# Designing a minibinder against a Pseudomonas phage tail assembly chaperone

The target is a phage tail assembly chaperone from Pseudomonas, or possibly one domain of it.

Target sequence: MAIFTSKSSKTFFDSAIHNAIPEDALEITREQHAELFAGKSAGKVICWGADGMPYLAYPPKPTKAELEEQARVWRDGQLLVTDPLVARHRDEQEADGETTLTSEQYSQLQQYRKWLREWPQVESFPSDGQRPVAPSWLAELVE

Starting binder sequence: GFKRNLYEALKEYAKTKDKKKRNAAKAILDGLEKGEVDDAAIFAMYIIEDMAENPKTKKLGEKLKREAKEYFKSR

A model of the two together, with the target as the first chain:
Amino acid sequence: MAIFTSKSSKTFFDSAIHNAIPEDALEITREQHAELFAGKSAGKVICWGADGMPYLAYPPKPTKAELEEQARVWRDGQLLVTDPLVARHRDEQEADGETTLTSEQYSQLQQYRKWLREWPQVESFPSDGQRPVAPSWLAELVE
Amino acid sequence: GFKRNLYEALKEYAKTKDKKKRNAAKAILDGLEKGEVDDAAIFAMYIIEDMAENPKTKKLGEKLKREAKEYFKSR
Repeated sequence: MAIFTSKSSKTFFDSAIHNAIPEDALEITREQHAELFAGKSAGKVICWGADGMPYLAYPPKPTKAELEEQARVWRDGQLLVTDPLVARHRDEQEADGETTLTSEQYSQLQQYRKWLREWPQVESFPSDGQRPVAPSWLAELVE
Repeated sequence: GFKRNLYEALKEYAKTKDKKKRNAAKAILDGLEKGEVDDAAIFAMYIIEDMAENPKTKKLGEKLKREAKEYFKSR
């Protein structure tokens, strides 16, 4: 029973279960294989060196443009999921009944949404230091 | 199927008091839940072999070994 690594396939093989093993395959120990899996589970990536042997590396950092896009997608999602809460509050007020949000919660919601709209204009965008923080009660009402 | 049978066996194996074996089983279960079945199954082979060498789990270990072979036939 032997574990193999293959640079050409960027994966692993076990002679006990795989019928064909690539010609470039190199034998590794089960301990080496387990260490690589543990690193991958912890967020690292497995790379293959020029010698065909695997090693753990940190994943590539996103570019600034990629981070900005991710932040905008998140921001747009937050505006999207909170739109119904604004609409509901207004409908409930017009019905002259109890509202789901208190007046204070509604004010906090509108302040949060204003911050979301303005965040991309902040110099440090998309840094987490200026990322809008949702009111604590919001998670319980958004599905 | 192989994925489900492996998942159930690893859940039981993860109850072991051996910390290294418990952590290994939990990591493999996480991989299965993320849909990384091929990588998780390859890592699981040493657990499957351990089960096949233990009289209490020999039958289940041998079954899982056969199922792993069948799973990888088309890969």

Every structure and binding outcome described here was computed, not measured.

1. In the presence of E49K, predicted binding appeared unaffected. The mutation reversed a charge on the binder's third helix, but neither version settled reliably on the target. The starting design remained the baseline.

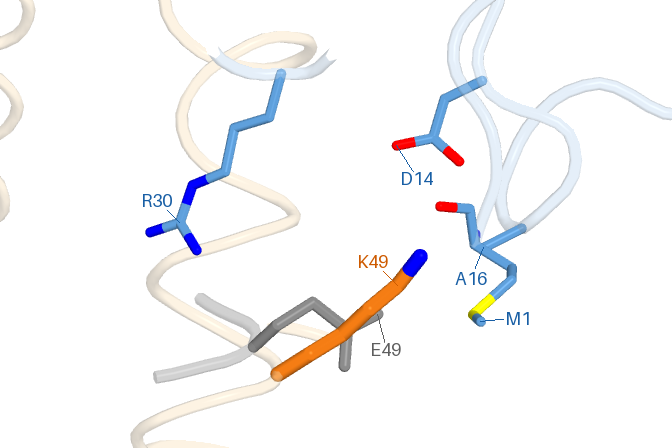
E49K near target Asp14, Ala16 and Arg30, with the old side chain in gray, the new one in orange and target residues in blue. These views use one predicted model apiece and draw its polar contacts as dashes; a bond that most other predictions lack is treated as absent in the text.

2. Relative to the baseline, A27Y+F72Q made the modelled interaction weaker. It added an aromatic ring to the second helix and removed one from the fourth. The binder's placement remained uncertain, so no contact could explain the decline.

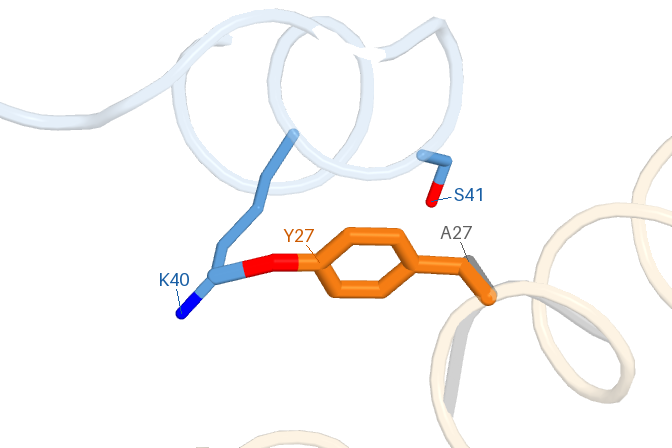
A27Y near target Lys40 and Ser41, with the old binder laid onto the new pose.

3. Predicted binding by the E49R+K65M variant resembled that of the baseline. Another positive side chain at binder position 49, now paired with methionine in the fourth helix, still produced no dependable docking.

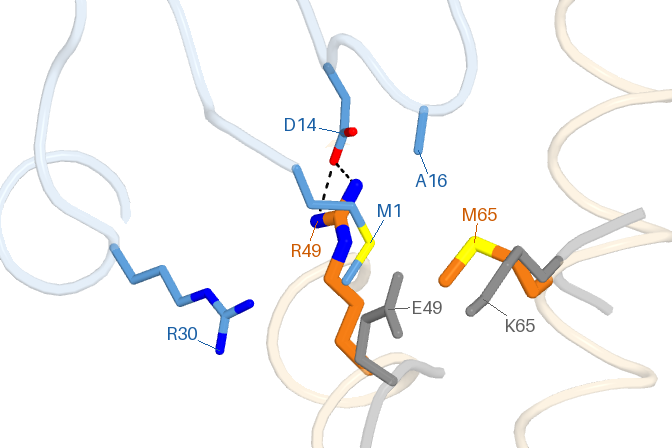
E49R+K65M, shown with target Asp14, Ala16 and Arg30.

4. With D39E+I42T, predicted binding appeared greatly enhanced, and this design became the baseline. The binder now had a well-defined position. On its third helix, Glu39 formed a salt bridge with target Lys40, while Thr42 nestled against target Phe12, Phe13 and His18. Glutamate's extra reach and threonine's smaller size may both have helped, but their contributions could not be separated.

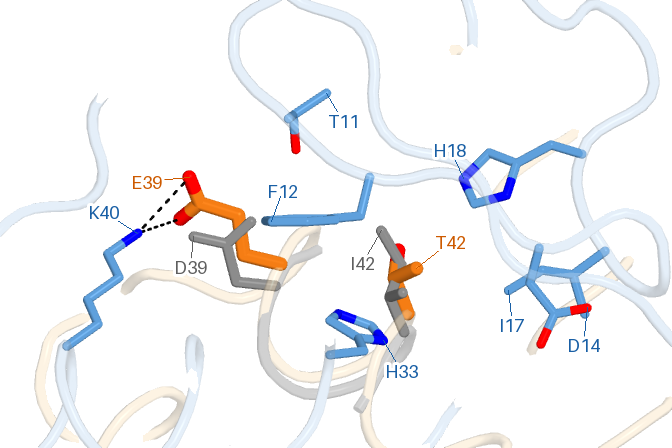
D39E+I42T among target Phe12, His18, His33 and Lys40.

5. E39Q made the predicted interaction weaker than the baseline's. The binder's Gln39 hydrogen-bonded to target Thr11 but gave up the salt bridge to Lys40. Binder Asp30 also lost its hydrogen bond to target Ser41, and binder Lys69 left target Ile17. Glutamine is about the size of glutamate but neutral, so the charge probably mattered.

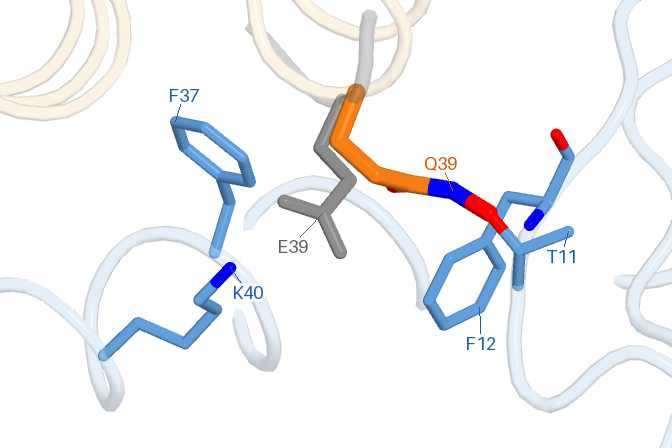
E39Q with target Thr11, Phe12, Phe37 and Lys40.

6. Modelled binding by the F72H variant trailed far behind the baseline. Like the phenylalanine it replaced on the fourth helix, histidine lay against target Ile17 and His18, and it even added a hydrogen bond to His18. Binder Thr42, however, lost touch with target Phe13. The patch seemed to favor a nonpolar ring over an extra polar bond.

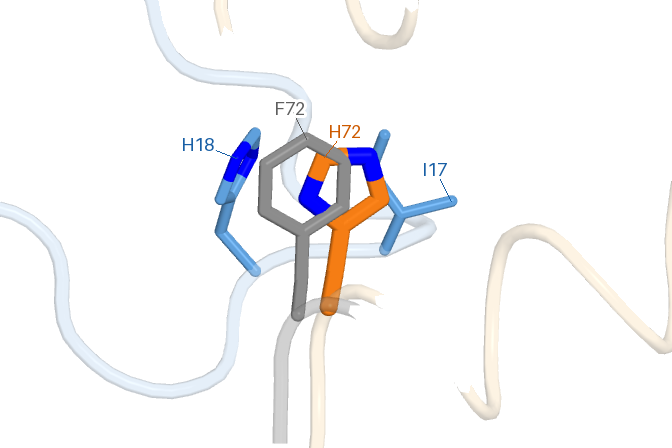
F72H beside target Ile17 and His18.

7. In the presence of A52I, predicted binding appeared enhanced, and the mutation joined the baseline. Neither alanine nor isoleucine at this third-helix position touched the target consistently, although binder Ala68 gained contact with target Ile17. The larger side chain may have acted indirectly, by adjusting how the binder's helices fit together.

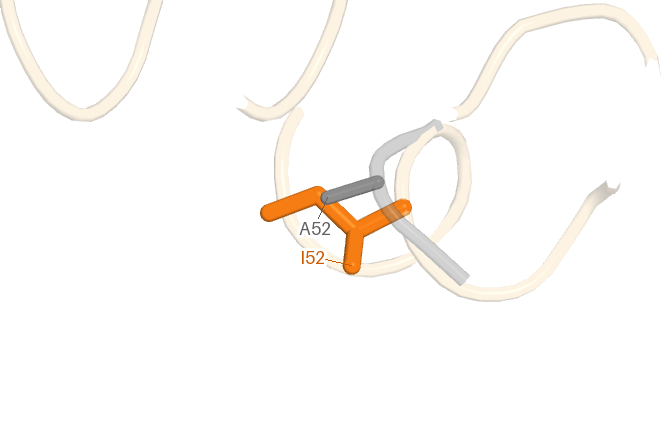
A52I, with no target residue close enough to be drawn.

8. Relative to the baseline, A27V+E53K made the computed interaction stronger, and both mutations were kept. Binder Ala27 had touched only target Phe37, whereas valine also reached Lys40 and Ser41. More of the second helix engaged too, with Asn23 meeting target Ser41, and Ala24 and Ile28 meeting target Phe37.

In exchange, the binder lost Asp30's hydrogen bond to target Ser41, Glu36's salt bridge to target Lys40 and Thr42's contact with target His18. Broader packing plausibly outweighed these losses. Position 53 had no lasting target contact before or after, though an indirect contribution could not be excluded.

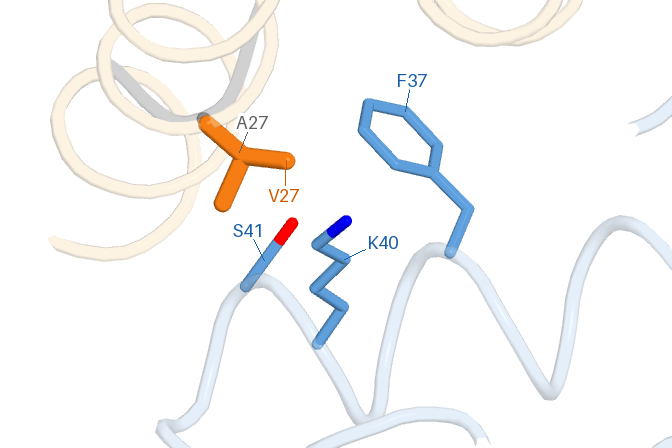
A27V against target Phe37, Lys40 and Ser41, with the old binder laid onto the new pose.

9. Predicted binding by the D38L+Y46V variant fell far short of the baseline. On the third helix, Tyr46 had rested against target Arg30, His33, Ala34 and Phe37, hydrogen-bonding to His33 and to the backbone of Arg30 and Ala34. Valine kept only the Phe37 contact. Binder Leu38 still touched target Phe13 and His18, but lacked aspartate's hydrogen bond to His18. Either loss could have been costly, and new contacts elsewhere did not compensate.

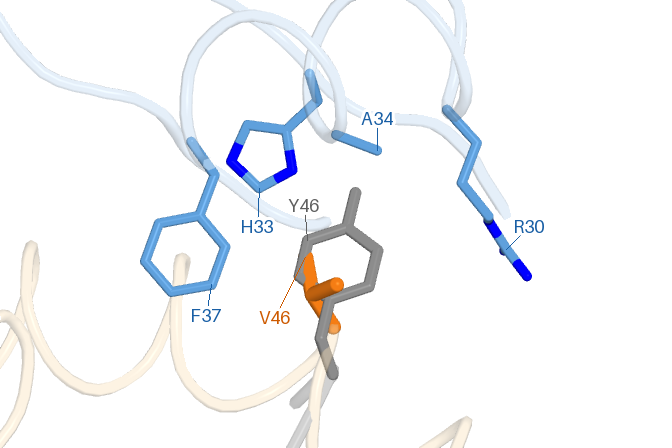
Y46V with target Arg30, His33, Ala34 and Phe37.

10. With F72L+K73L, modelled binding appeared sharply diminished. Binder Leu72 stayed against target Ile17 and His18, and Leu73 leaned on target Asn19, which lysine had only grazed. Binder Glu39 lost contact with target Phe12. Leucine may have been a poor substitute for a flat ring at position 72, although the second mutation could share responsibility.

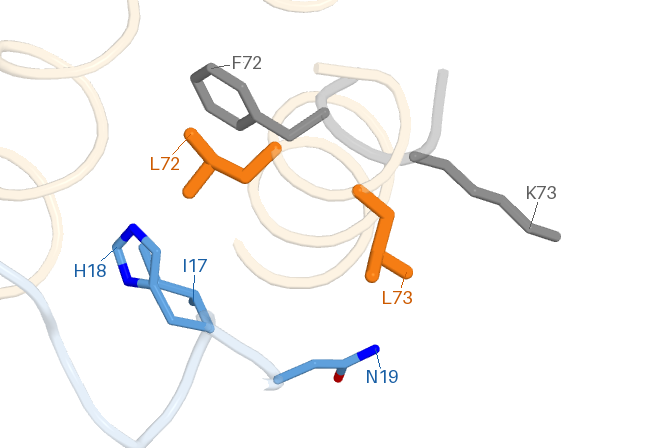
F72L+K73L near target Ile17, His18 and Asn19, with the old binder laid onto the new pose.

11. A24V+F72M made the predicted interaction much weaker than the baseline's. Binder Met72 still reached target Ile17 and His18, but the pose shifted. Val24 lost alanine's contact with target Phe37, and binder Asn23 and Val27 let go of target Ser41, with Val27 also leaving Lys40. The third helix gained contacts as the second loosened. Crowding at position 24, the missing ring at 72, or both could have been the cause.

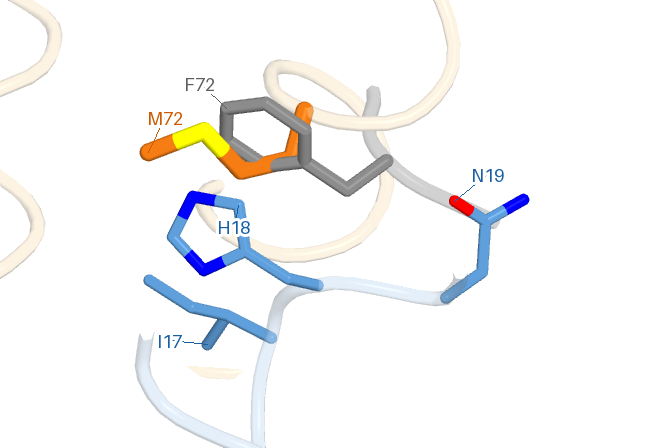
F72M beside target Ile17, His18 and Asn19.

12. Computed binding by the K73R variant was about level with the baseline. The binder's arginine made a backbone hydrogen bond with target Asn19, where lysine had merely brushed past. This peripheral contact seemed to add little, and Lys73 stayed.

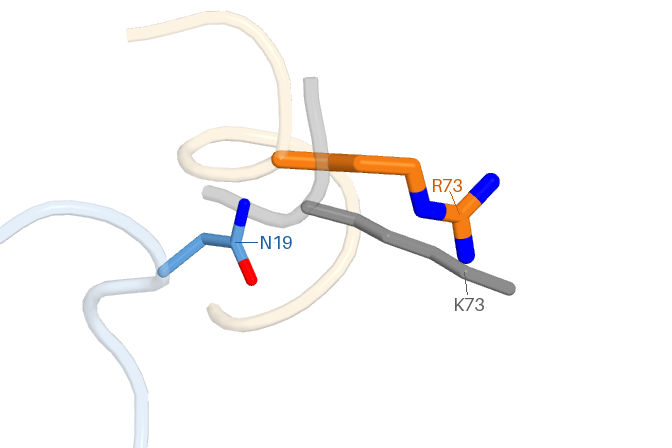
K73R next to target Asn19.

13. In the presence of D38F+E39D, predicted binding appeared greatly diminished. Binder Phe38 remained against target Phe13 and His18 but lost the hydrogen bond to His18. Binder Asp39 bonded to target Thr11 and the Phe12 backbone, yet made no salt bridge with Lys40, perhaps because it was too short. Binder Thr42 also lost its hydrogen bond to target His33. Neither mutation could be singled out.

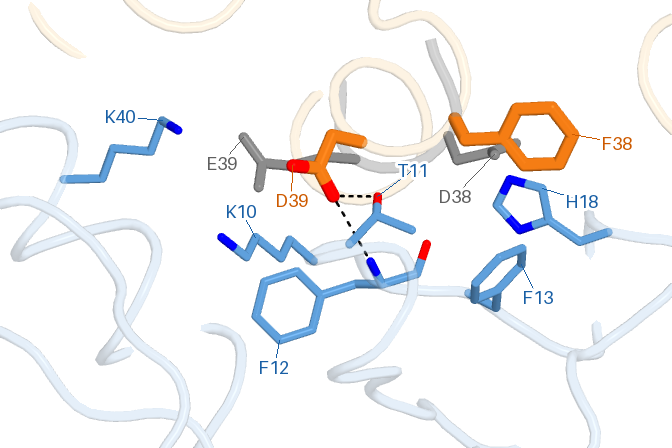
D38F+E39D with target Thr11, Phe12, Phe13, His18 and Lys40.

14. Relative to the current baseline, E39Q made the modelled interaction much weaker. Binder Glu39 had combined its salt bridge to target Lys40 with a backbone hydrogen bond to Thr11 and packing against Phe12. Glutamine only skimmed target Lys10 and Thr11, and neighboring binder Asp38 lost its Phe13 contact and His18 hydrogen bond. Together with design 5, this suggested that the charge helped anchor this end of the helix.

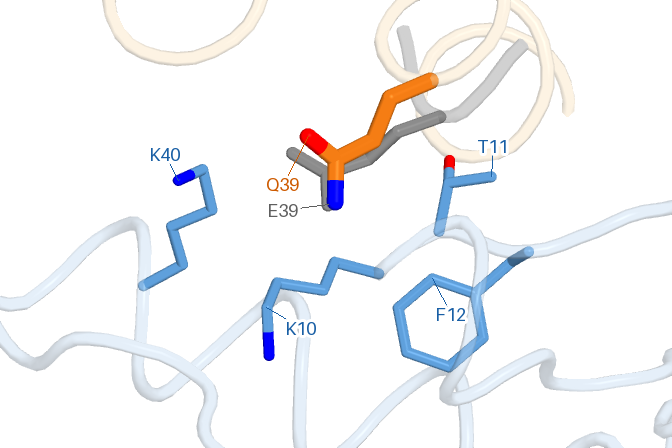
E39Q near target Lys10, Thr11, Phe12 and Lys40.

15. Predicted binding by the A41L variant trailed that of the baseline. At this third-helix position, leucine made only glancing contact with target Ile17, just as alanine had, while binder Phe43 gained a contact with target Ile46. The contacts did not explain the decline.

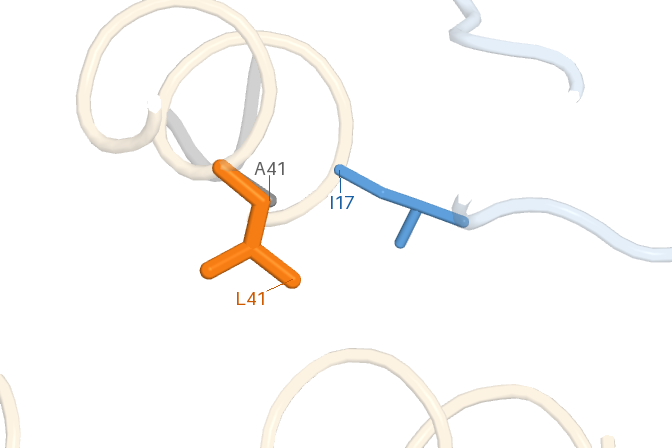
A41L near target Ile17.

16. With D38W+F72W, computed binding appeared severely diminished, and the binder no longer docked reliably. Both original side chains had touched target His18, with Asp38 also meeting Phe13 and Phe72 meeting Ile17. Two tryptophans may have been too bulky for this region, and the aspartate's hydrogen bond was sacrificed as well.

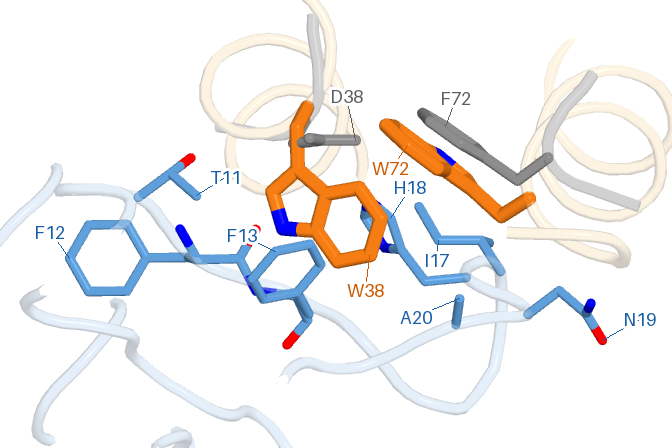
D38W+F72W near target Phe13, Ile17 and His18, with the variant laid onto the earlier design's pose.

17. Y46F+E49Q made the predicted interaction far weaker than the baseline's. Binder Phe46 still lay against target His33, Ala34 and Phe37, but lost tyrosine's hydrogen bonds and its contact with Arg30. Binder Gln49 hydrogen-bonded to target Arg30, which glutamate had hardly reached, while binder Asp38 lost its hold on target Phe13 and His18. The missing hydroxyl was a likely cause, though it was never tested alone.

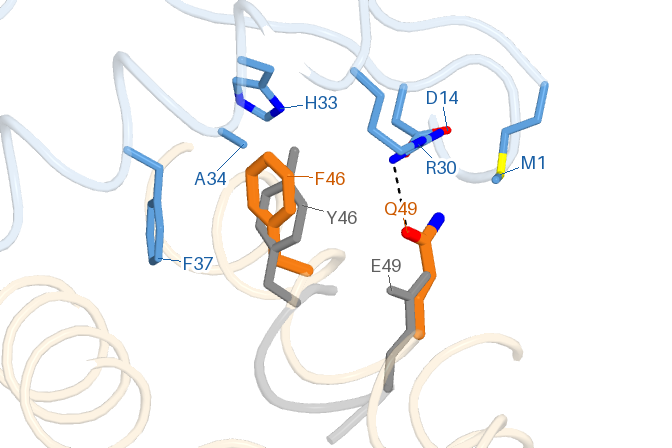
Y46F+E49Q with target Arg30, His33, Ala34 and Phe37.

The best overall was design 8, carrying A27V+D39E+I42T+A52I+E53K. It had a confidently modelled interface and was predicted to bind far better than the starting design.

Final binder sequence: GFKRNLYEALKEYAKTKDKKKRNAAKVILDGLEKGEVDEAATFAMYIIEDMIKNPKTKKLGEKLKREAKEYFKSR

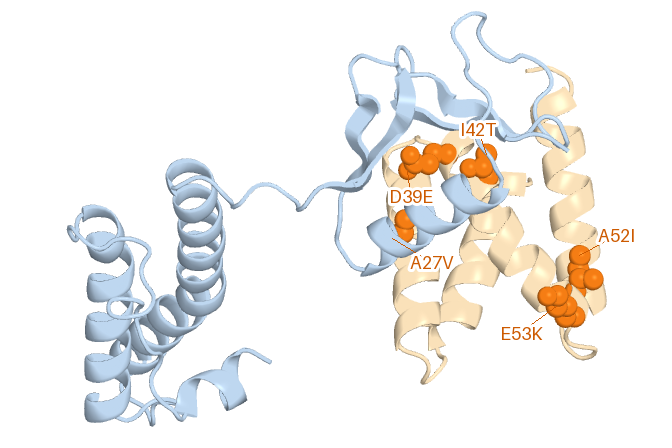
The whole final complex, with the target in pale blue, the binder in pale orange and side chains that differ from the start as orange spheres.

For this target, the predictions favor an interface centered on the binder's third helix. The clearest preference is glutamate at position 39, with the charge and reach to pair with target Lys40. Around it, they favor Asp38 bonding to target His18, a compact Thr42 against target Phe12 and Phe13, and Tyr46 offering both a ring and a hydroxyl to the target helix from Arg30 to Phe37. Those three preferences rest on paired mutations. Binder Phe43 adds aromatic packing against target Phe12, His33 and Phe37, but was never varied.

On the flanks, the models favor modest nonpolar side chains, Ala24 and Val27, alongside Ile28 against target Phe37. They also favor Phe72 against target Ile17 and His18, with binder Met45 and Lys69 helping to cover Ile17. Away from the interface, isoleucine is preferred to alanine at binder position 52.

The predictions argue against neutralizing Glu39 or enlarging Ala41, and every design that replaced Asp38, Tyr46 or Phe72 fared worse. They give no support to trading these side chains for a new hydrogen bond nearby.